Our target was a DUF1579 family protein from Burkholderiales.

Target sequence: MKLTDLHARLLGAWQGEKRLWMEGEGGPVFASASRLVVTPVAKGSFLSFAYSWAFDGKAQEGQLIVGNDNEAGTASAAWGDSFHMNARLMVCEGGVEAPGIVSLTGHYAAPPGPDWGWRITLDLPTPDGLRIVMHNIEPSGTAHLAVQADFARAPSA

Starting minibinder sequence: MDLDDIEEFLADFDVDDEEEVEKALKVIEEAIETEPEFKKFAEQGFTAEDLLEALIWEKKNYGGGQSKFAPPWVNKLLNIVYAGKKKKKKK

Backbone model:
């Protein structure tokens, strides 16, 4: 199942809660209300995931733009967030991992060691539920939960 | 140097001043020997140089303070180093 096969299920307005673990699961968690709007962009070649959240009382925003390469059977994304990236984009590559699961991975510099990975997973656990999960990936491949945002469909405005 | 002084110095040192960077290394070396939270990093195999390089990188690339985007162990280090600023800011 490719990303485009899920396209109609992703579109629209969503609301829920974003949780952030900066020190991994078992450490402190920072929760906030989140709204997400998924729209087609560039004549439907990409989906835009525009979302809001908050940290320490300050409003935050993020943007994920996702497309797929039907010929290669892969997907790609660019991600930016007002909190995490100081105006730099993360470019991610991936595709359909399992039915209802799209996985996208980028990398960031983490001196003194090698680059770390960052995995973004789009999960559709139910017809009316959308989950975005992010993992901080050690160079060895060990994953640490970093973000879980759980959304339900929002009422039409 | 007590934990509050360690935190304040490591939060504020000038990454472009060679003398302050050398002092920061010595402060971290002492903290690893005297402070439980810093000793845990050494037990995980990180050296004082590792901690210093991570702090310098975060200051130069992400402004320091709140974690912008880092490994979980670096975020833990930043939380320790910047804990005193949170107390002073709330006052």
């Amino acid at each position: 199942m490719k990303l485009t096969d899920l396209h109609a299920r992703l579109l629209g307005a969503w609301q829920g809660e974003k949780r952030l673990w900066m020190e991994g699961e078992g450490g402190p968690v920072f929760a906030s209300a989140s709204r997400l709007v998924v729209t087609p962009v560039a004549k439907g070649s990409f989906l835009s995931f525009a979302y809001s959240w908050a940290f320490d009382g300050k409003a935050q925003e993020g943007q994920l733009i996702v497309g797929n390469d039907n010929e290669a059977g892969t997907a790609s994304a660019a991600w930016g967030d007002s909190f995490h990236m100081n105006a730099r984009l993360m470019v991610c590559e991936g595709g359909v991992e399992a039915p209802g699961i799209v996985s996208l991975t980028g990398h960031y510099a983490a001196p003194p060691g090698p680059d770390w990975g960052w995995r973004i997973t789009l999960d559709l656990p139910t017809p009316d539920g959308l989950r975005i999960v992010m993992h901080n990936i050690e160079p060895s491949g060990t994953a640490h939960l970093a973000v879980q945002a759980d959304f339900a469909r929002a009422p039409s405005a | 140097m007590d934990l509050d002084d360690i935190e304040e110095f490591l939060a504020d040192f000038d990454v472009d001043d060679e003398e302050e960077v050398e002092k920061a290394l010595k402060v971290i070396e002492e903290a690893i020997e005297t402070e439980p939270e810093f000793k845990k990093f050494a037990e995980q195999g990180f050296t004082a140089e590792d901690l210093l390089e991570a702090l310098i990188w975060e200051k130069k690339n992400y402004g320091g303070g709140q974690s912008k985007f880092a490994p979980p162990w670096v975020n833990k280090l930043l939380n320790i180093v910047y804990a005193g600023k949170k107390k002073k800011k709330k006052k």

All structures and binding effects described here were computed rather than measured, and it would take experiments to confirm them.

## Mutant 1: Q66M

We began with Q66M, in a binder loop, and predicted binding stayed about the same. Glutamine had rested against the target's Phe55 and Phe83, whereas methionine lay against its Met22. One hydrophobic patch had apparently been traded for another of similar value, and the starting sequence remained the working design.

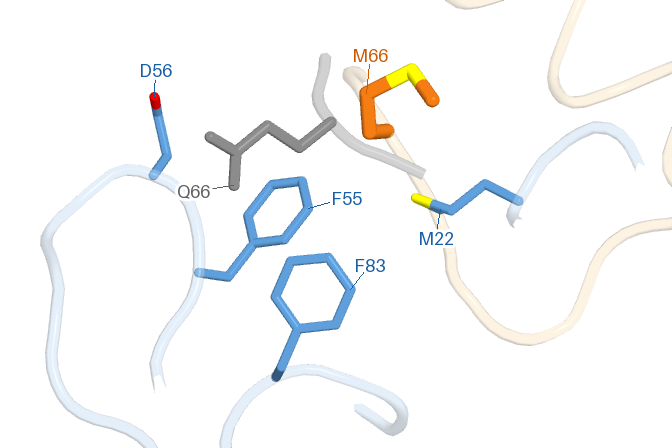
Q66M near target Met22, Phe55 and Phe83, with the old side chain gray, the new one orange and target residues blue. Here and below, any dashes link polar atoms that lie close in one sampled model; some don't hold up in repeat predictions, and the text doesn't count them.

## Mutant 2: W57R and P72V

Together, W57R and P72V were predicted to weaken binding. In the binder's fourth helix, arginine still touched target Pro111 but replaced tryptophan's packing against Ala109 with a hydrogen bond to that residue's backbone. In the fifth helix, valine kept proline's target neighbors: Glu23, Trp116, Asn136 and His144. Elsewhere, however, binder Asn61 and Lys68 lost their backbone hydrogen bonds to target Asn86 and His84, respectively. Either change might have disturbed the stretch between them.

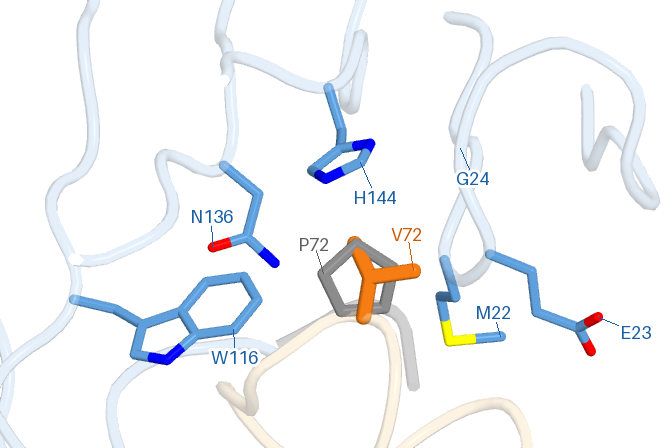
P72V with target Glu23, Trp116, Asn136 and His144.

## Mutant 3: E53D and K68H

For E53D with K68H, the predicted effect was negative. Glu53, in the binder's fourth helix, had reached target Pro111 and Pro112, and the shorter aspartate held no lasting contact. In the loop, histidine gave up the backbone hydrogen bond to target His84, bonded to the backbone of Phe83 instead, and nestled among target Trp53, Trp79, Asp81 and Phe83. Notice that these new contacts did not add up to a better design.

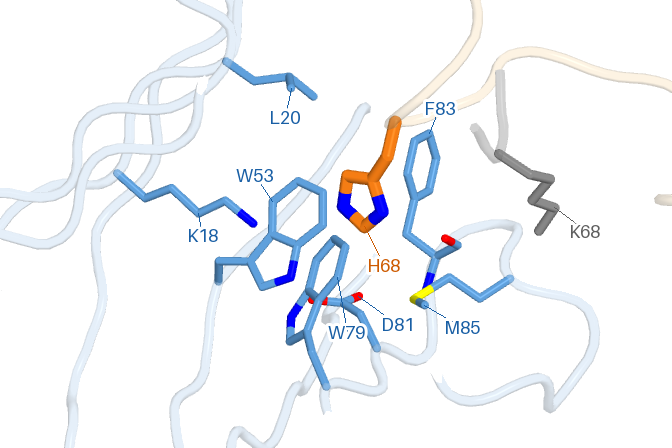
K68H near target Trp53, Trp79, Asp81 and Phe83, with the old binder overlaid on the new pose.

## Mutant 4: E53W

On its own, E53W was predicted to diminish binding. Tryptophan kept glutamate's contact with target Pro112 but lost Pro111, and binder Trp73 also came away from Pro112. The bulky ring probably fitted poorly beside these prolines, even though aromatic rings often stack well on proline.

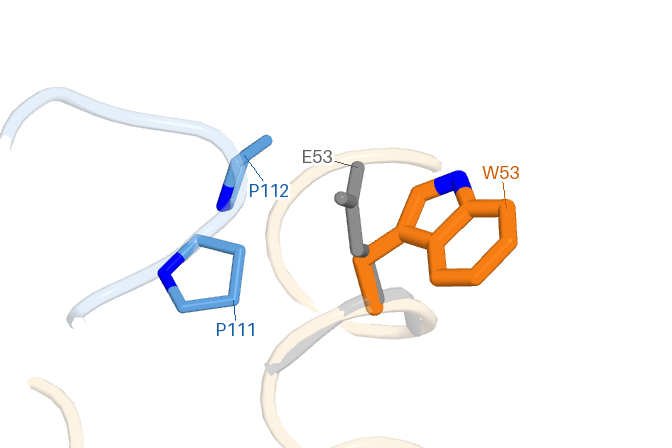
E53W beside target Pro111 and Pro112.

## Mutant 5: S67E

The loop change S67E had an essentially neutral predicted effect. Serine had only grazed target Met22, while the longer glutamate reached Phe83. A charged side chain may have gained little from leaning on a nonpolar ring, and the change was not kept.

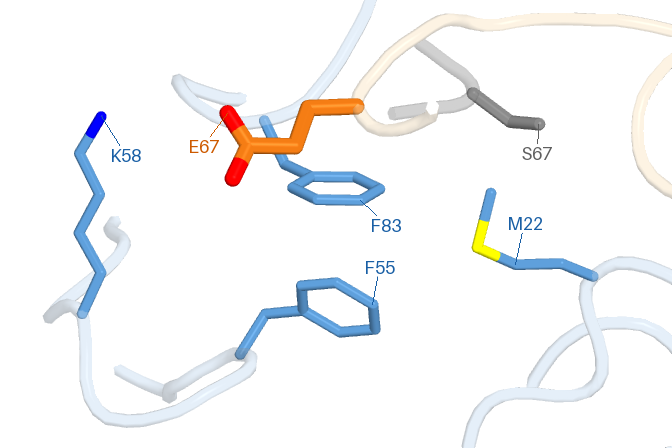
S67E with target Met22, Phe55, Lys58 and Phe83.

## Mutant 6: E53P and A54V

Next came E53P and A54V, which were predicted to weaken binding greatly. Binder Glu53 had lain against target Pro111 and Pro112, with Ala54 just brushing them. The mutant could not be placed reliably on the target, so we had no new contacts to read. Proline tends to break helices and branched valine is a poorer helix former than alanine, making a distorted fourth helix a plausible cause.

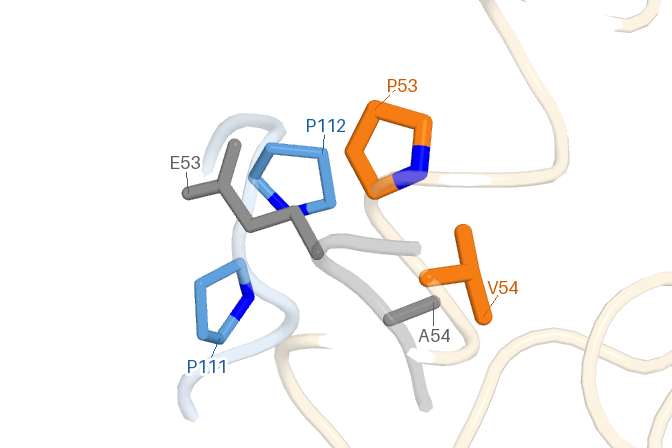
E53P and A54V next to target Pro111 and Pro112.

## Mutant 7: N61Q and Y62V

Combining N61Q and Y62V in the fourth helix had a negative predicted effect. Binder Asn61 had made a backbone hydrogen bond to target Asn86, which glutamine scarcely touched. Tyr62 had both lain against target Arg88 and hydrogen-bonded to it; valine, with neither ring nor hydroxyl, met Asn86 instead. Binder Lys68 also lost its backbone bond to target His84. The missing hydrogen bonds likely mattered, though neither change could be singled out.

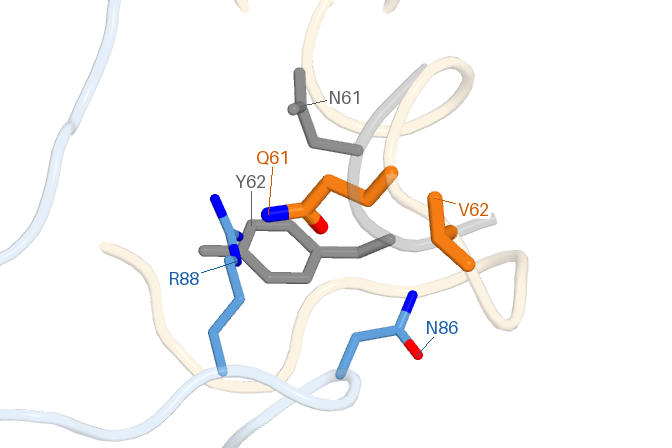
N61Q and Y62V near target Asn86 and Arg88, with the old binder overlaid on the new pose.

## Mutant 8: D50E and P71A

The pair D50E and P71A was predicted to diminish binding sharply. Binder Asp50, in the fourth helix, had touched target Pro112, and the loop's Pro71 had sat among target Tyr108, Ala110 and Trp116. No dependable arrangement emerged for the mutant. Alanine would have offered those aromatic rings less surface and left the loop more flexible, but this mutant alone could not separate the changes.

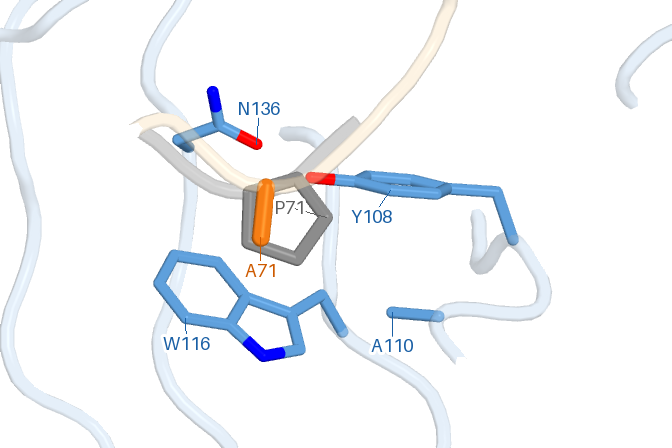
P71A with target Tyr108, Ala110 and Trp116.

## Mutant 9: D50E and W57Y

When D50E came with W57Y, predicted binding hardly moved, and neither change was adopted. Glutamate still touched target Pro112, and tyrosine kept Pro111 while losing Ala109. Binder Lys68 lost its backbone bond to target His84, and binder Pro72 left target Asn136, with no evident net cost. Since D50E was tolerated here, P71A became the likelier cause of the previous result.

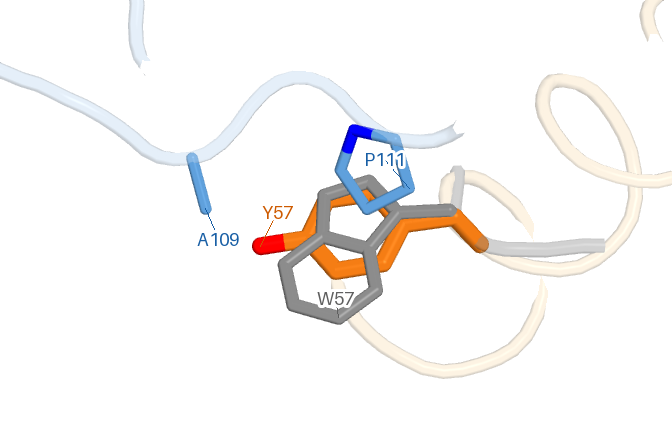
W57Y beside target Ala109 and Pro111.

## Mutant 10: S67D and P71M

With S67D and P71M, both in the loop, the predicted effect was strongly negative. Binder Ser67 had hardly engaged target Met22, whereas Pro71 had fitted against target Tyr108, Ala110 and Trp116. The mutant's position was too uncertain to assign contacts. Perhaps a flexible methionine, although hydrophobic, could not replace a compact ring, but the aspartate may also have contributed.

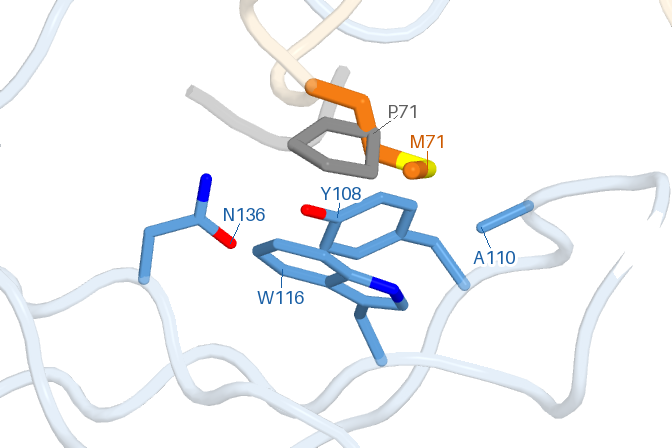
P71M among target Tyr108, Ala110 and Trp116.

## Mutant 11: W57Y and K68G

W57Y returned alongside K68G, and the pair was predicted to strengthen binding. Tyrosine again kept target Pro111 without Ala109, and binder Pro72 again left target Asn136. Glycine lacked lysine's backbone bond to target His84 and only skimmed Met22, Phe83, His84 and Trp118.

These contacts did not explain the gain. Glycine can adopt backbone angles that other residues find difficult, so it may have relaxed the loop, although it was never tested alone. Both changes entered the working design.

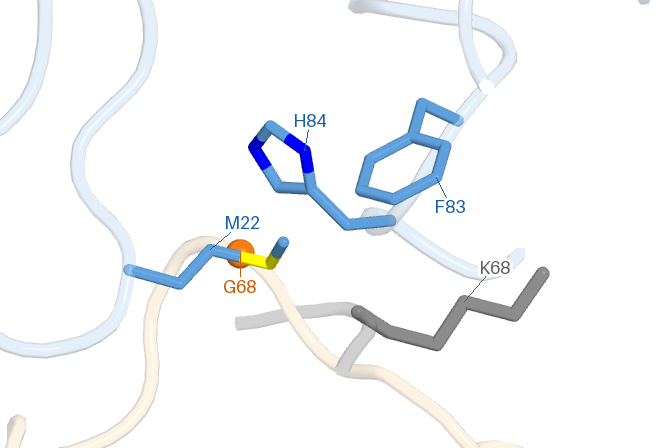
K68G near target Met22, Phe83 and His84, with the old binder overlaid on the new pose.

## Mutant 12: F69L

The single loop change F69L was predicted to boost binding. In the working design, phenylalanine had contacted target His84, Met85, Met90, Tyr108 and Trp118. Leucine gave up the methionines, kept the rest, and formed a hydrogen bond between its own backbone and that of His84. The smaller hydrophobic side chain probably let the main chain settle into a better position while still occupying the aromatic pocket. F69L was carried forward.

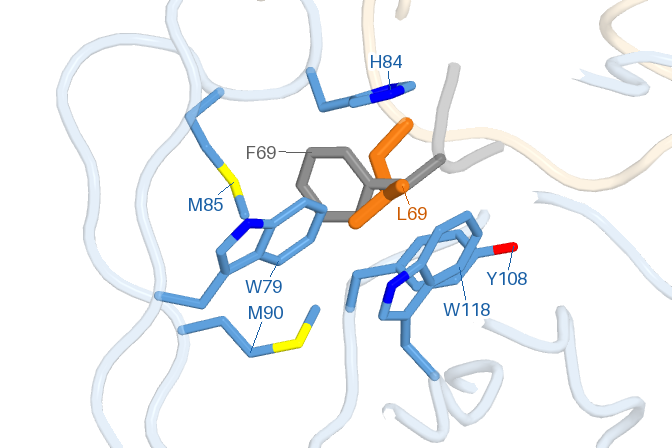
F69L with target His84, Met85, Met90, Tyr108 and Trp118.

## Mutant 13: Y62L and L69F

Y62L, together with the reversal L69F, had a negative predicted effect. Binder position 62 shifted from target Asn86 to Met85. The restored phenylalanine added contacts with target Trp79 and Met90, but both it and binder Gly68 lost their backbone bonds to His84. That supported the idea that backbone fit mattered more here than side-chain bulk, though Y62L may have shared the blame.

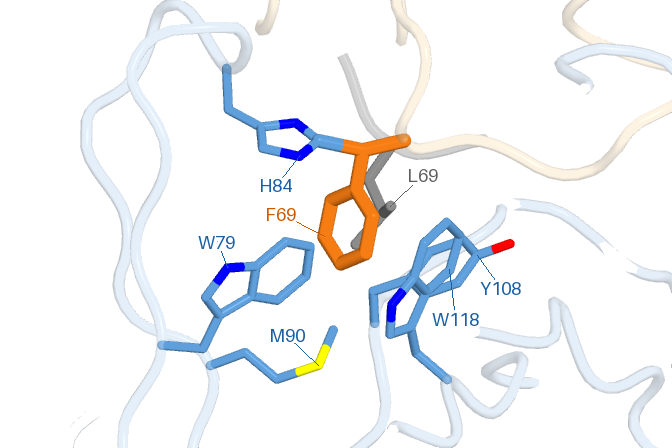
L69F with target Trp79, His84, Met90, Tyr108 and Trp118.

## Mutant 14: Y62W and P71E

Y62W and P71E were jointly predicted to weaken binding severely. Tryptophan extended tyrosine's contact with target Asn86 to His84 and Met85, while glutamate kept Trp116 but lost Tyr108 and Ala110. Binder Asp50 and Glu53 left target Pro112 and Pro111, respectively, and a backbone bond to His84 passed from binder Gly68 to Ser67. A charge in proline's largely nonpolar niche may have unsettled the wider interface, though the larger ring at position 62 could have contributed.

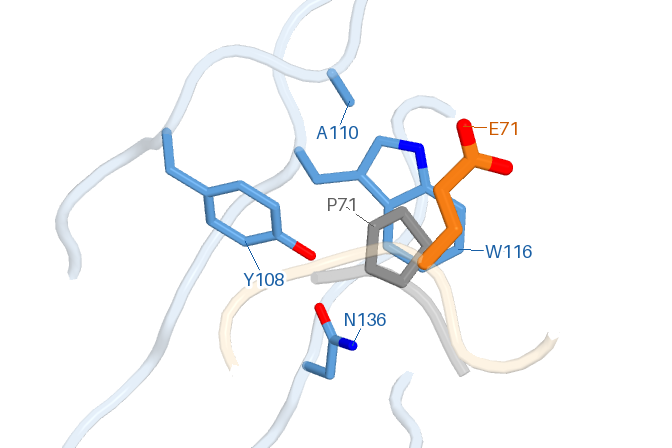
P71E near target Tyr108, Ala110 and Trp116.

## Mutant 15: E53Y and Q66R

For E53Y with Q66R, the predicted effect was large and negative. Tyrosine retained target Pro111 but lost Pro112, and binder position 66 moved from target Met22 to Phe55. Binder Asp50 also left Pro112, while Asn61 and Gly68 lost their backbone bonds to target Asn86 and His84. As with E53W, an aromatic ring at position 53 may have shifted the helix, although arginine's share remained unknown.

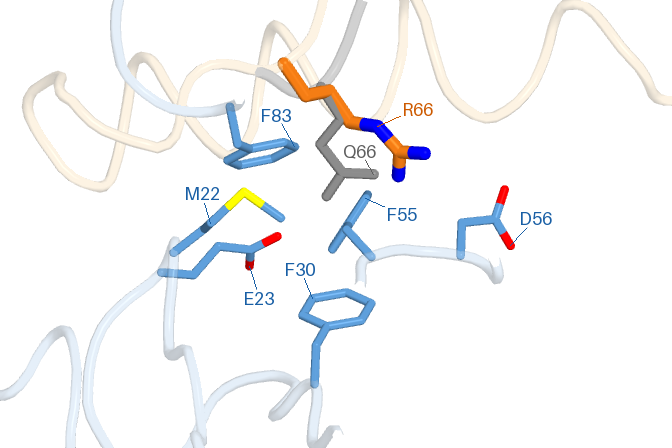
Q66R with target Met22, Phe55 and Phe83.

## Mutant 16: K86R

K86R, in the binder's fifth helix, left predicted binding essentially unchanged. Neither lysine nor arginine made persistent contact with the target, and the positive charge was preserved, so the interface presumably felt little difference. The working design kept its lysine.

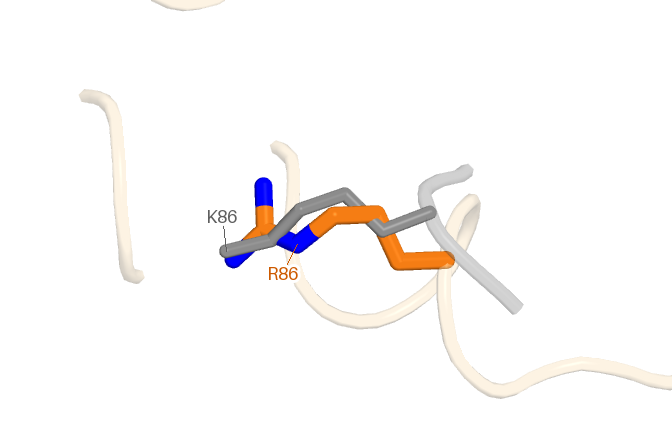
K86R, with no target residue close enough to be drawn.

## Mutant 17: P71K and P72D

Replacing adjacent prolines through P71K and P72D was predicted to diminish binding drastically. Binder Pro71 had rested on target Tyr108, Ala110 and Trp116, and Pro72 on Glu23, Trp116 and His144. The mutant had no trustworthy placement. Likely reasons included a floppier junction between loop and helix, charges against aromatic surfaces, and repulsion between the new aspartate and target Glu23.

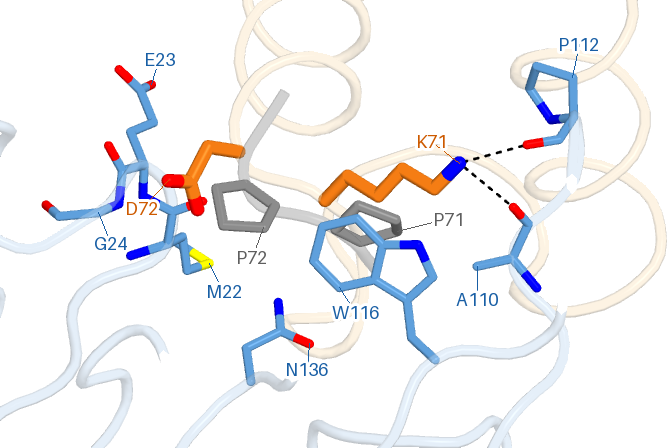
P71K and P72D near target Glu23, Ala110 and Trp116.

## Mutant 18: Y57L and P72K

Y57L combined with P72K had a strongly negative predicted effect. Leucine held target Pro111 but lost Ala109, which tyrosine had touched in the current working design. Lysine stayed beside target Glu23 and His144 but lost Trp116, and binder Gly68 lost its backbone bond to target His84. Any attraction to Glu23 apparently failed to offset the removal of the proline and tyrosine rings.

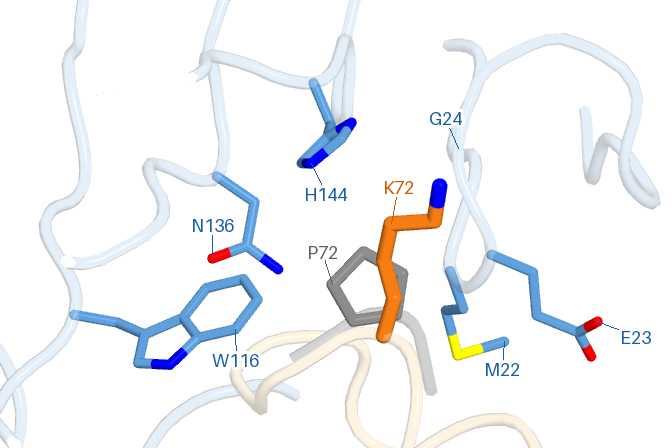
P72K with target Glu23, Trp116 and His144.

## The resulting design and its lessons

The best design overall was mutant 12, which carried W57Y, K68G and F69L and was predicted to bind more strongly than the start, with a confidently modelled interface.

Final sequence: MDLDDIEEFLADFDVDDEEEVEKALKVIEEAIETEPEFKKFAEQGFTAEDLLEALIYEKKNYGGGQSGLAPPWVNKLLNIVYAGKKKKKKK

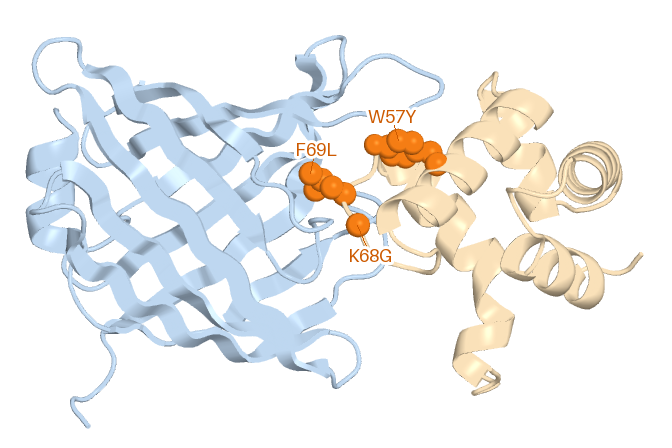
The whole final complex, with the target pale blue, the binder pale orange, and W57Y, K68G and F69L marked by orange spheres.

So what did this target want? The predictions favored a binder loop whose backbone could hydrogen-bond to it: Gly68 to target Phe83 and His84, Leu69 to His84, and Ala70 to Tyr108 and Asn136. Leucine's advantage over phenylalanine at position 69 was the only gain traced to a single change. They also favored compact, rigid prolines at binder positions 71 and 72, against target Trp116. Every mutant replacing either fared worse, although each carried a second change.

Along the binder's fourth helix, the predictions favored glutamate at 53 and an aromatic ring at 57, facing target Pro111, with Asn61 and Tyr62 retained near target Asn86. Binder positions 50, 66, 67 and 86 each tolerated a substitution without gain. The computed results argued against a shorter side chain, an aromatic ring or proline at 53, against charges at 71 or 72, and against extra side-chain contact bought at the cost of the loop's backbone fit.